A minibinder against the molybdopterin synthase sulfur carrier subunit

The starting design is a 75-residue minibinder that rests its third and fourth helices against the molybdopterin synthase sulfur carrier subunit from Chloroflexota. All structures and outcomes here are computed, and none has been checked by experiment.

Target sequence: MPVVRFPPALKYYVEDHSEMEISASTVTELLAALVTRYPSLKFHLLDADGKLRRHFNVFVNGEHIRELAGLETKLKPEDKVILMASASGG

Starting design: PSLEELFSVESLKKILENPELKGEYYDAIDKVFGPSEKSDKMSNIFFEGWVNVVKNGASIEEFSESLLKALEELQ

Predicted structure:
């Protein structure tokens, strides 16, 4: 399963995990799974259309998803996904 | 409502009872600044401020003050 790493502020909403394995084949599916497990993330993470809010960024194996297929970027079991807020290095 | 009204103590306290109202805040920030680096910075201050309240015991009054200062600086 892909591994997702969280920014420090977001850890509060995910039981203080710094990272976790999530079954998902796309970034969209990964974000949906996170919100399903931790509903309190929904209003911070996703807009009304279910798209990632612009103050968050996603990297797959060190590359921003805008350089890939965006939210439809496919994930492999060995992939490292980093979720970051815009104003932090993370 | 204006961002100044939304960032008031009274308005922020409503989120404690109705967490879904957080979405309105992000939407309003984007509307006022236009989707931009300024709106991203303001939205992240709002996001991190809630964590500071719930995790570190910051008051809603302190949160409101920091939001209003950020609003003044970014406009």

From the binder's third helix, Y26 lies among target F43, H44, R53 and H55, while D27 pairs with target R53. From the fourth, D40 pairs with target R54, and F47 sits in a largely hydrophobic patch around target L10 and F56. The far end of that helix meets target Y12 and Y13. Each trial makes replacements in the baseline, the best design up to that point.

1. E to K at position 20 and V to I at position 54 replace residues that touch target F43 and Y12, respectively. The prediction: essentially no change in binding, so the baseline stays. Each new side chain keeps its predecessor's partner, suggesting some tolerance for reversed charge at 20 and extra bulk at 54.

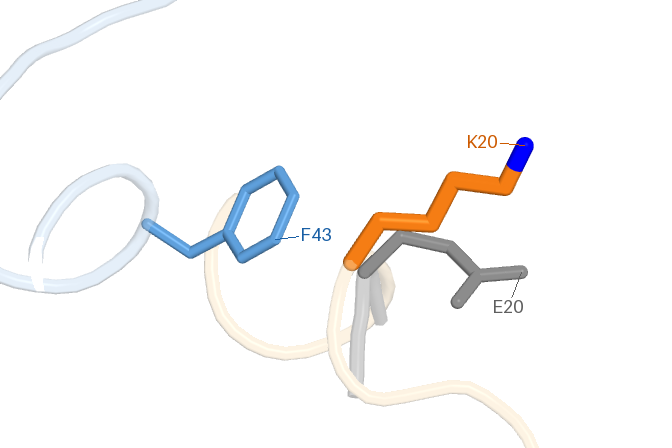
E to K at position 20 beside target F43, with the old side chain gray, the new one orange and target residues blue. Dashes in these pictures mark polar contacts in a single prediction; some don't hold up in repeat predictions, and the text doesn't count them.

2. S to Y at position 43 and V to K at position 54 alter fourth-helix contacts with target H55 and Y12, respectively. The model says the pair greatly weakens the interface, and neither is kept. The variant cannot be placed reliably, so its contacts are unknown. Tyrosine may be too large for the serine's space, though the lysine could also contribute.

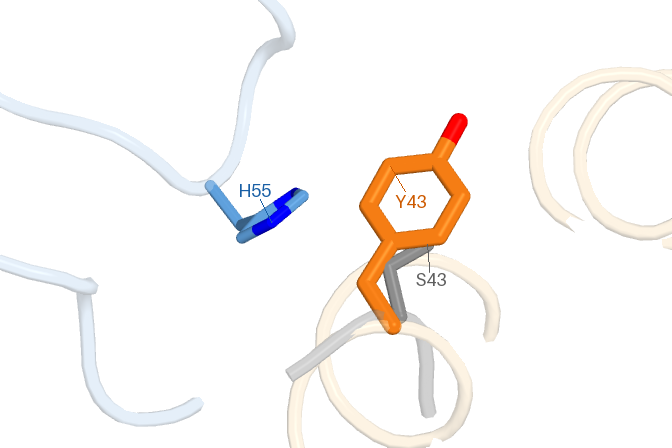
S to Y at position 43, with target H55.

3. Y to T at position 26 comes with S to H at position 43. The tyrosine touches target F43, R53 and H55 and hydrogen bonds to H44; the serine also meets target H55. Predicted affinity falls sharply relative to the baseline, which stands. No dependable binding arrangement emerges. Losing the ring's broad contact could be responsible, as could crowding at binder position 43.

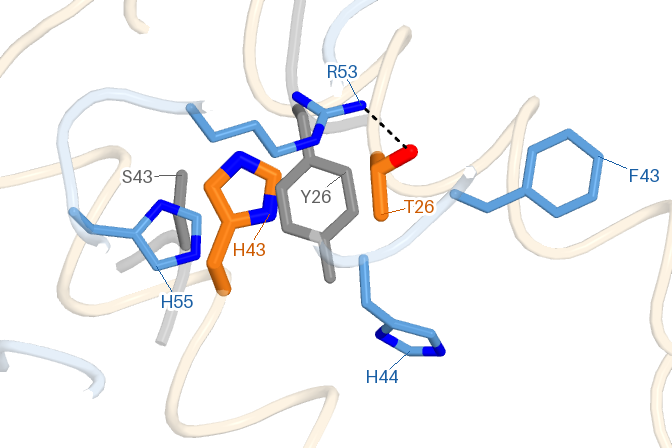
Y to T at position 26 and S to H at position 43, with target F43, H44, R53 and H55.

4. Y to L at position 26 replaces the same tyrosine, and P to S at position 35 replaces a loop residue lying against target R54. Incorporating both is expected to reduce affinity severely, and they are dropped. The model cannot settle how this variant sits. Leucine offers neither a flat ring nor a hydroxyl, and removing proline may loosen the loop, but the effects cannot be separated.

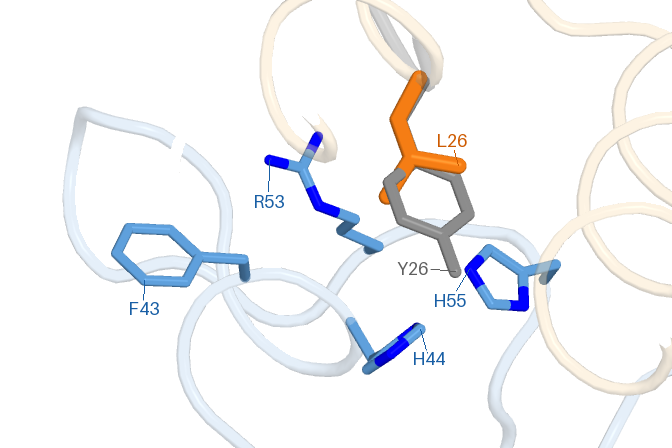
Y to L at position 26, overlaid on the earlier design's pose, with target F43, H44, R53 and H55.

5. D to Y at position 27 accompanies N to M at position 44. The aspartate forms a salt bridge with target R53, while the asparagine only grazes target H55, A85 and A87. The computed outcome is a large loss in engagement of the target, leaving the baseline in place. No new contacts can be trusted. Removing the charge opposite the arginine is a plausible cause, although methionine's length may also matter.

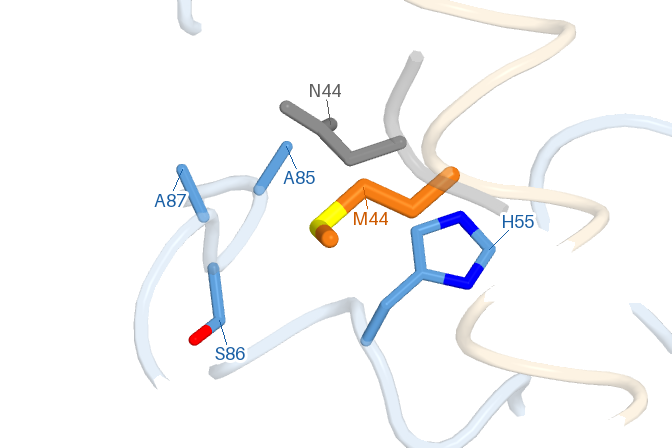
N to M at position 44, with target H55, A85, S86 and A87.

6. K to R at position 22 joins F to Y at position 47. The lysine hydrogen bonds to target H44, and the phenylalanine contacts target A9, L10, Y13, H44, H55 and F56. The modelled effect is strongly unfavorable for binding, and both are discarded. The variant's placement is uncertain. Burying a hydroxyl in a mostly nonpolar patch could be costly, but the arginine cannot be ruled out.

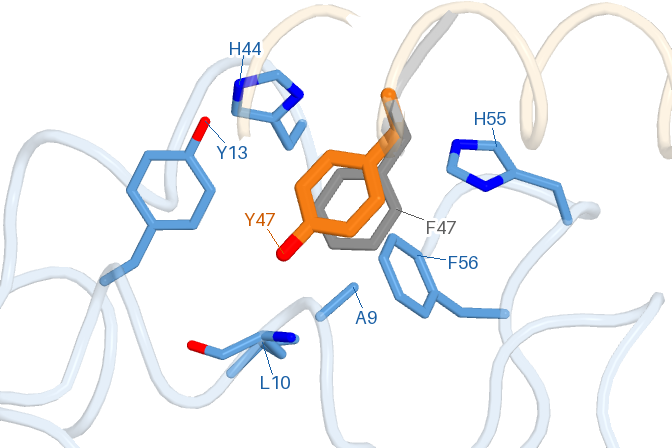
F to Y at position 47, overlaid on the earlier design's pose, with target A9, L10, Y13, H44, H55 and F56.

7. N to V at position 44 replaces the asparagine that skims target H55, A85 and A87, and V to T at position 51 replaces a contact with target A9 and Y13. The prediction: a better binder, which becomes the baseline. Binder V44 nestles against target H55, S86 and S88, while T51 touches target Y12 and hydrogen bonds to Y13. Elsewhere, binder K22 reaches target F43 and binder N56 hydrogen bonds to target Y12, while binder F47 and V54 lose target H55 and Y12, respectively. Closer packing at 44, the new hydroxyl at 51, or both may explain the gain.

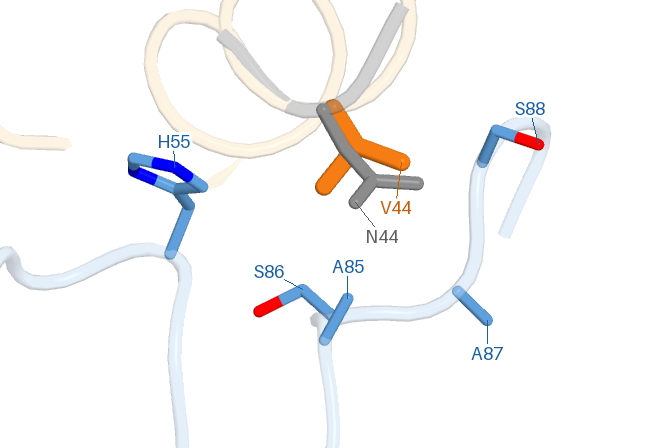
N to V at position 44, with target H55, A85, S86, A87 and S88.

8. Y to F at position 26 replaces the hydrogen-bond partner of target H44, and F to V at position 47 replaces the ring beside target L10 and F56. The model says these weaken the interface drastically, so the trial 7 design remains the baseline. It finds no convincing bound arrangement. Phenylalanine lacks the hydroxyl and valine may be too short to fill the patch; either could account for the result.

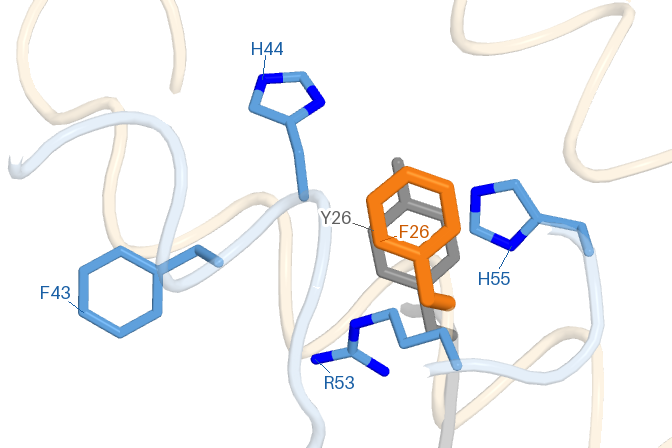
Y to F at position 26, with target F43, H44, R53 and H55.

9. S to Q at position 39 and K to L at position 41 lie early in the fourth helix, where the serine brushes target R54 and the lysine brushes target A87 and G89. Computed affinity decreases against the baseline, and neither is retained. Binder Q39 hydrogen bonds to target R54 and L41 rests on target A87, but binder P35 loses target R54 and binder N56 loses its hydrogen bond to target Y12. The added contacts may not repay those given up.

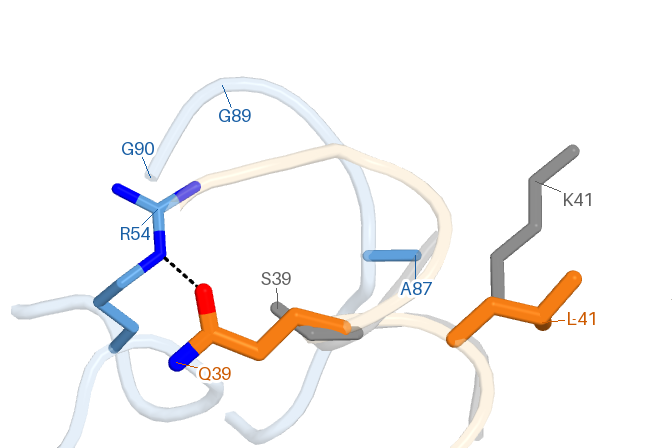
S to Q at position 39 and K to L at position 41, with target R54, A87, G89 and G90.

10. V to L at position 44, alone, enlarges the side chain lying against target H55, S86 and S88. Incorporating it is predicted to reduce affinity, so valine stays. Leucine shifts to target A85, S86 and A87, while binder D40 loses target H55 and binder K22 loses target F43. A compact nonpolar side chain seems to fit best between these target loops.

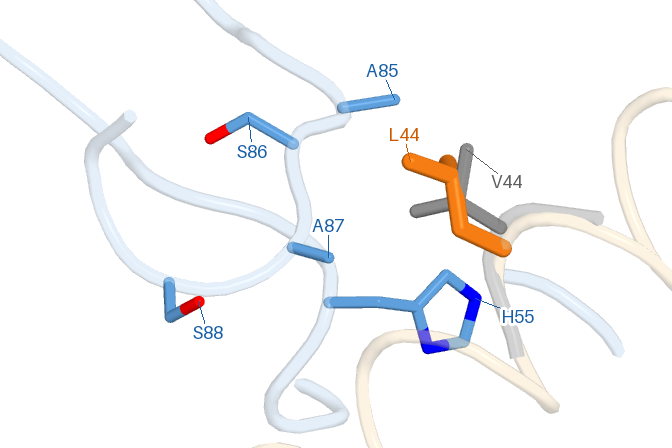
V to L at position 44, with target H55, A85, S86, A87 and S88.

11. Y to W at position 26 and D to E at position 27 change the neighbors that hydrogen bond to target H44 and pair with target R53. The predicted outcome for engagement is a heavy loss, and the baseline holds. The complex is too uncertain to read. Aromatic character and negative charge both survive, so exact shape or reach probably matters at one or both positions.

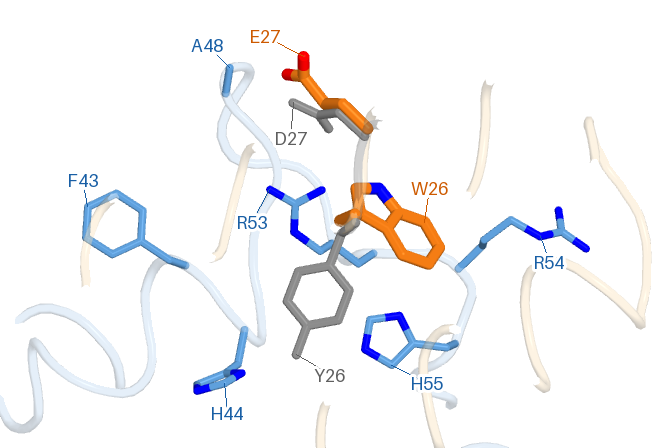
Y to W at position 26 and D to E at position 27, overlaid on the earlier design's pose, with target F43, H44, A48, R53, R54 and H55.

12. K to E at position 41 and I to E at position 45 replace residues in faint contact with the target's tail, the first at A87 and G89, the second at S88. The computed effect is unfavorable for binding, and the pair is set aside. Binder E41 just reaches target G90, and E45 has no consistent partner. These sparse contacts do not explain the loss, though two acids a helical turn apart might repel each other.

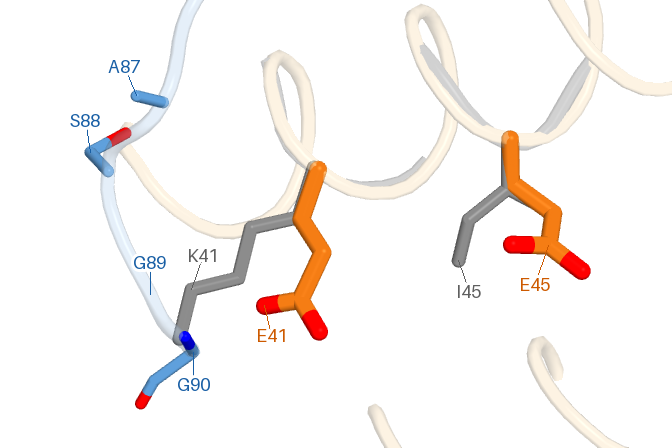
K to E at position 41 and I to E at position 45, with target A87, S88, G89 and G90.

13. D to T at position 27 replaces the salt-bridge partner of target R53, and S to V at position 36 replaces a loop residue that grazes target R54. The prediction: a much worse binder, which is not adopted. Its position on the target is unresolved. Every variant lacking binder D27 has fared very poorly, which points to the salt bridge, although each carries a second replacement.

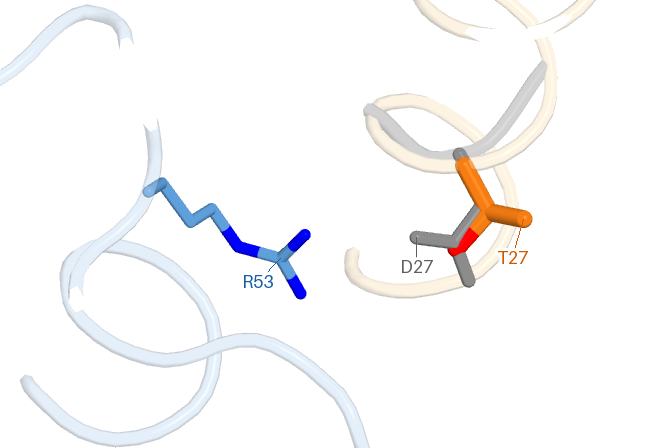
D to T at position 27, with target R53.

14. Y to Q at position 26, alone, replaces the ring among target F43, H44, R53 and H55. The model says this weakens the interface severely, and tyrosine stays. No reliable arrangement remains, and here the loss belongs to one position. Glutamine can form hydrogen bonds, so that ability appears insufficient without tyrosine's shape and reach.

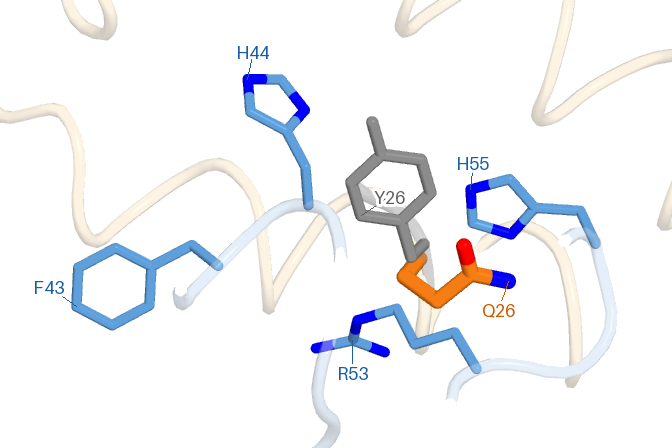
Y to Q at position 26, overlaid on the earlier design's pose, with target F43, H44, R53 and H55.

15. K to L at position 22 is paired with K to E at position 41. The first lysine touches target F43 and hydrogen bonds to H44; the second skims target A87 and G89. Predicted affinity increases over the baseline, and both are carried forward. Binder L22 lies against target F43 and H44 without the hydrogen bond, while E41 only brushes target A87. Binder V54 regains target Y12, binder N56 loses its hydrogen bond there, and binder Y26 loses target F43. Leucine may suit the two target rings better than a charged side chain, but neither replacement is tested alone.

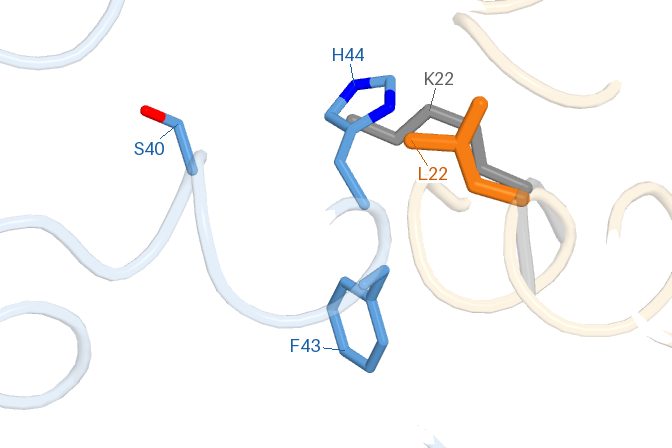
K to L at position 22, with target S40, F43 and H44.

16. F to L at position 47 replaces the ring now touching target A9, L10, Y13, H44, F56 and A85. Incorporating it is expected to boost affinity, and it enters the baseline. Leucine keeps target A9, L10, H44 and F56. Binder Y26 regains target F43, and binder D30 and E41 come to rest on target R54 and S88, respectively. The smaller side chain may let both helices seat better while still filling the patch.

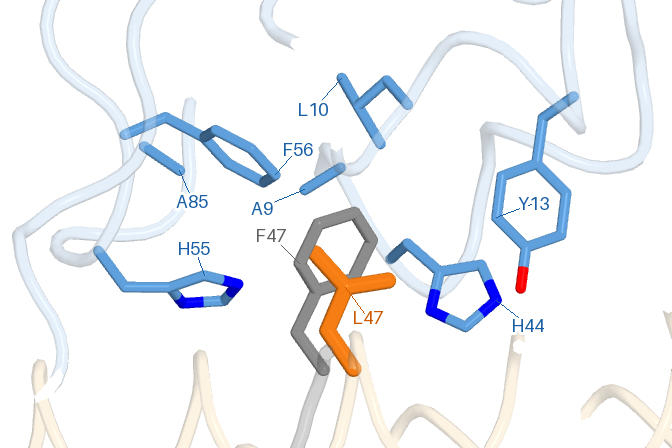
F to L at position 47, with target A9, L10, Y13, H44, H55, F56 and A85.

The best design overall comes from trial 16 and is predicted to bind far better than the start. It carries K to L at position 22, K to E at 41, N to V at 44, F to L at 47 and V to T at 51. In its confidently modelled complex, binder E41 also hydrogen bonds to the backbone of target G89.

Final design: PSLEELFSVESLKKILENPELLGEYYDAIDKVFGPSEKSDEMSVIFLEGWTNVVKNGASIEEFSESLLKALEELQ

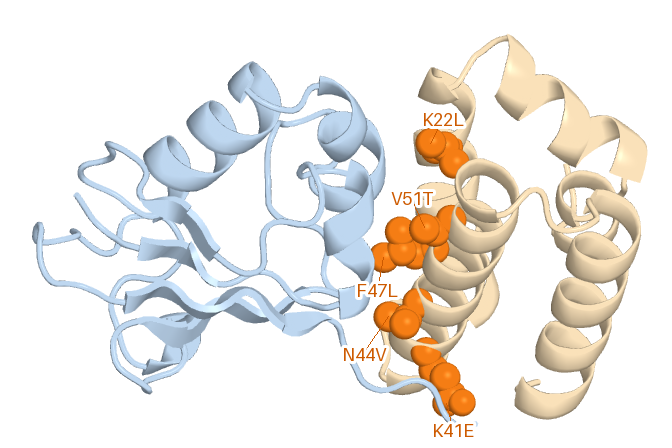
The whole final complex, with the target pale blue, the binder pale orange and side chains that differ from the start as orange spheres.

The predictions favor a binder with tyrosine at 26, hydrogen bonded to target H44, and aspartate at 27 facing target R53. Binder D40 supplies another salt bridge, to target R54, though it is never varied. Among nonpolar residues, fit appears to matter more than size: leucine is preferred to phenylalanine at binder position 47, and valine to leucine at 44. Leucine at 22, glutamate at 41 and threonine at 51 are favored as members of paired replacements.

The predictions argue most clearly against replacing binder Y26. On weaker evidence from paired replacements, they also discourage changing binder D27, placing a bulky ring at 43, using tyrosine or valine at 47, and putting acids at both 41 and 45.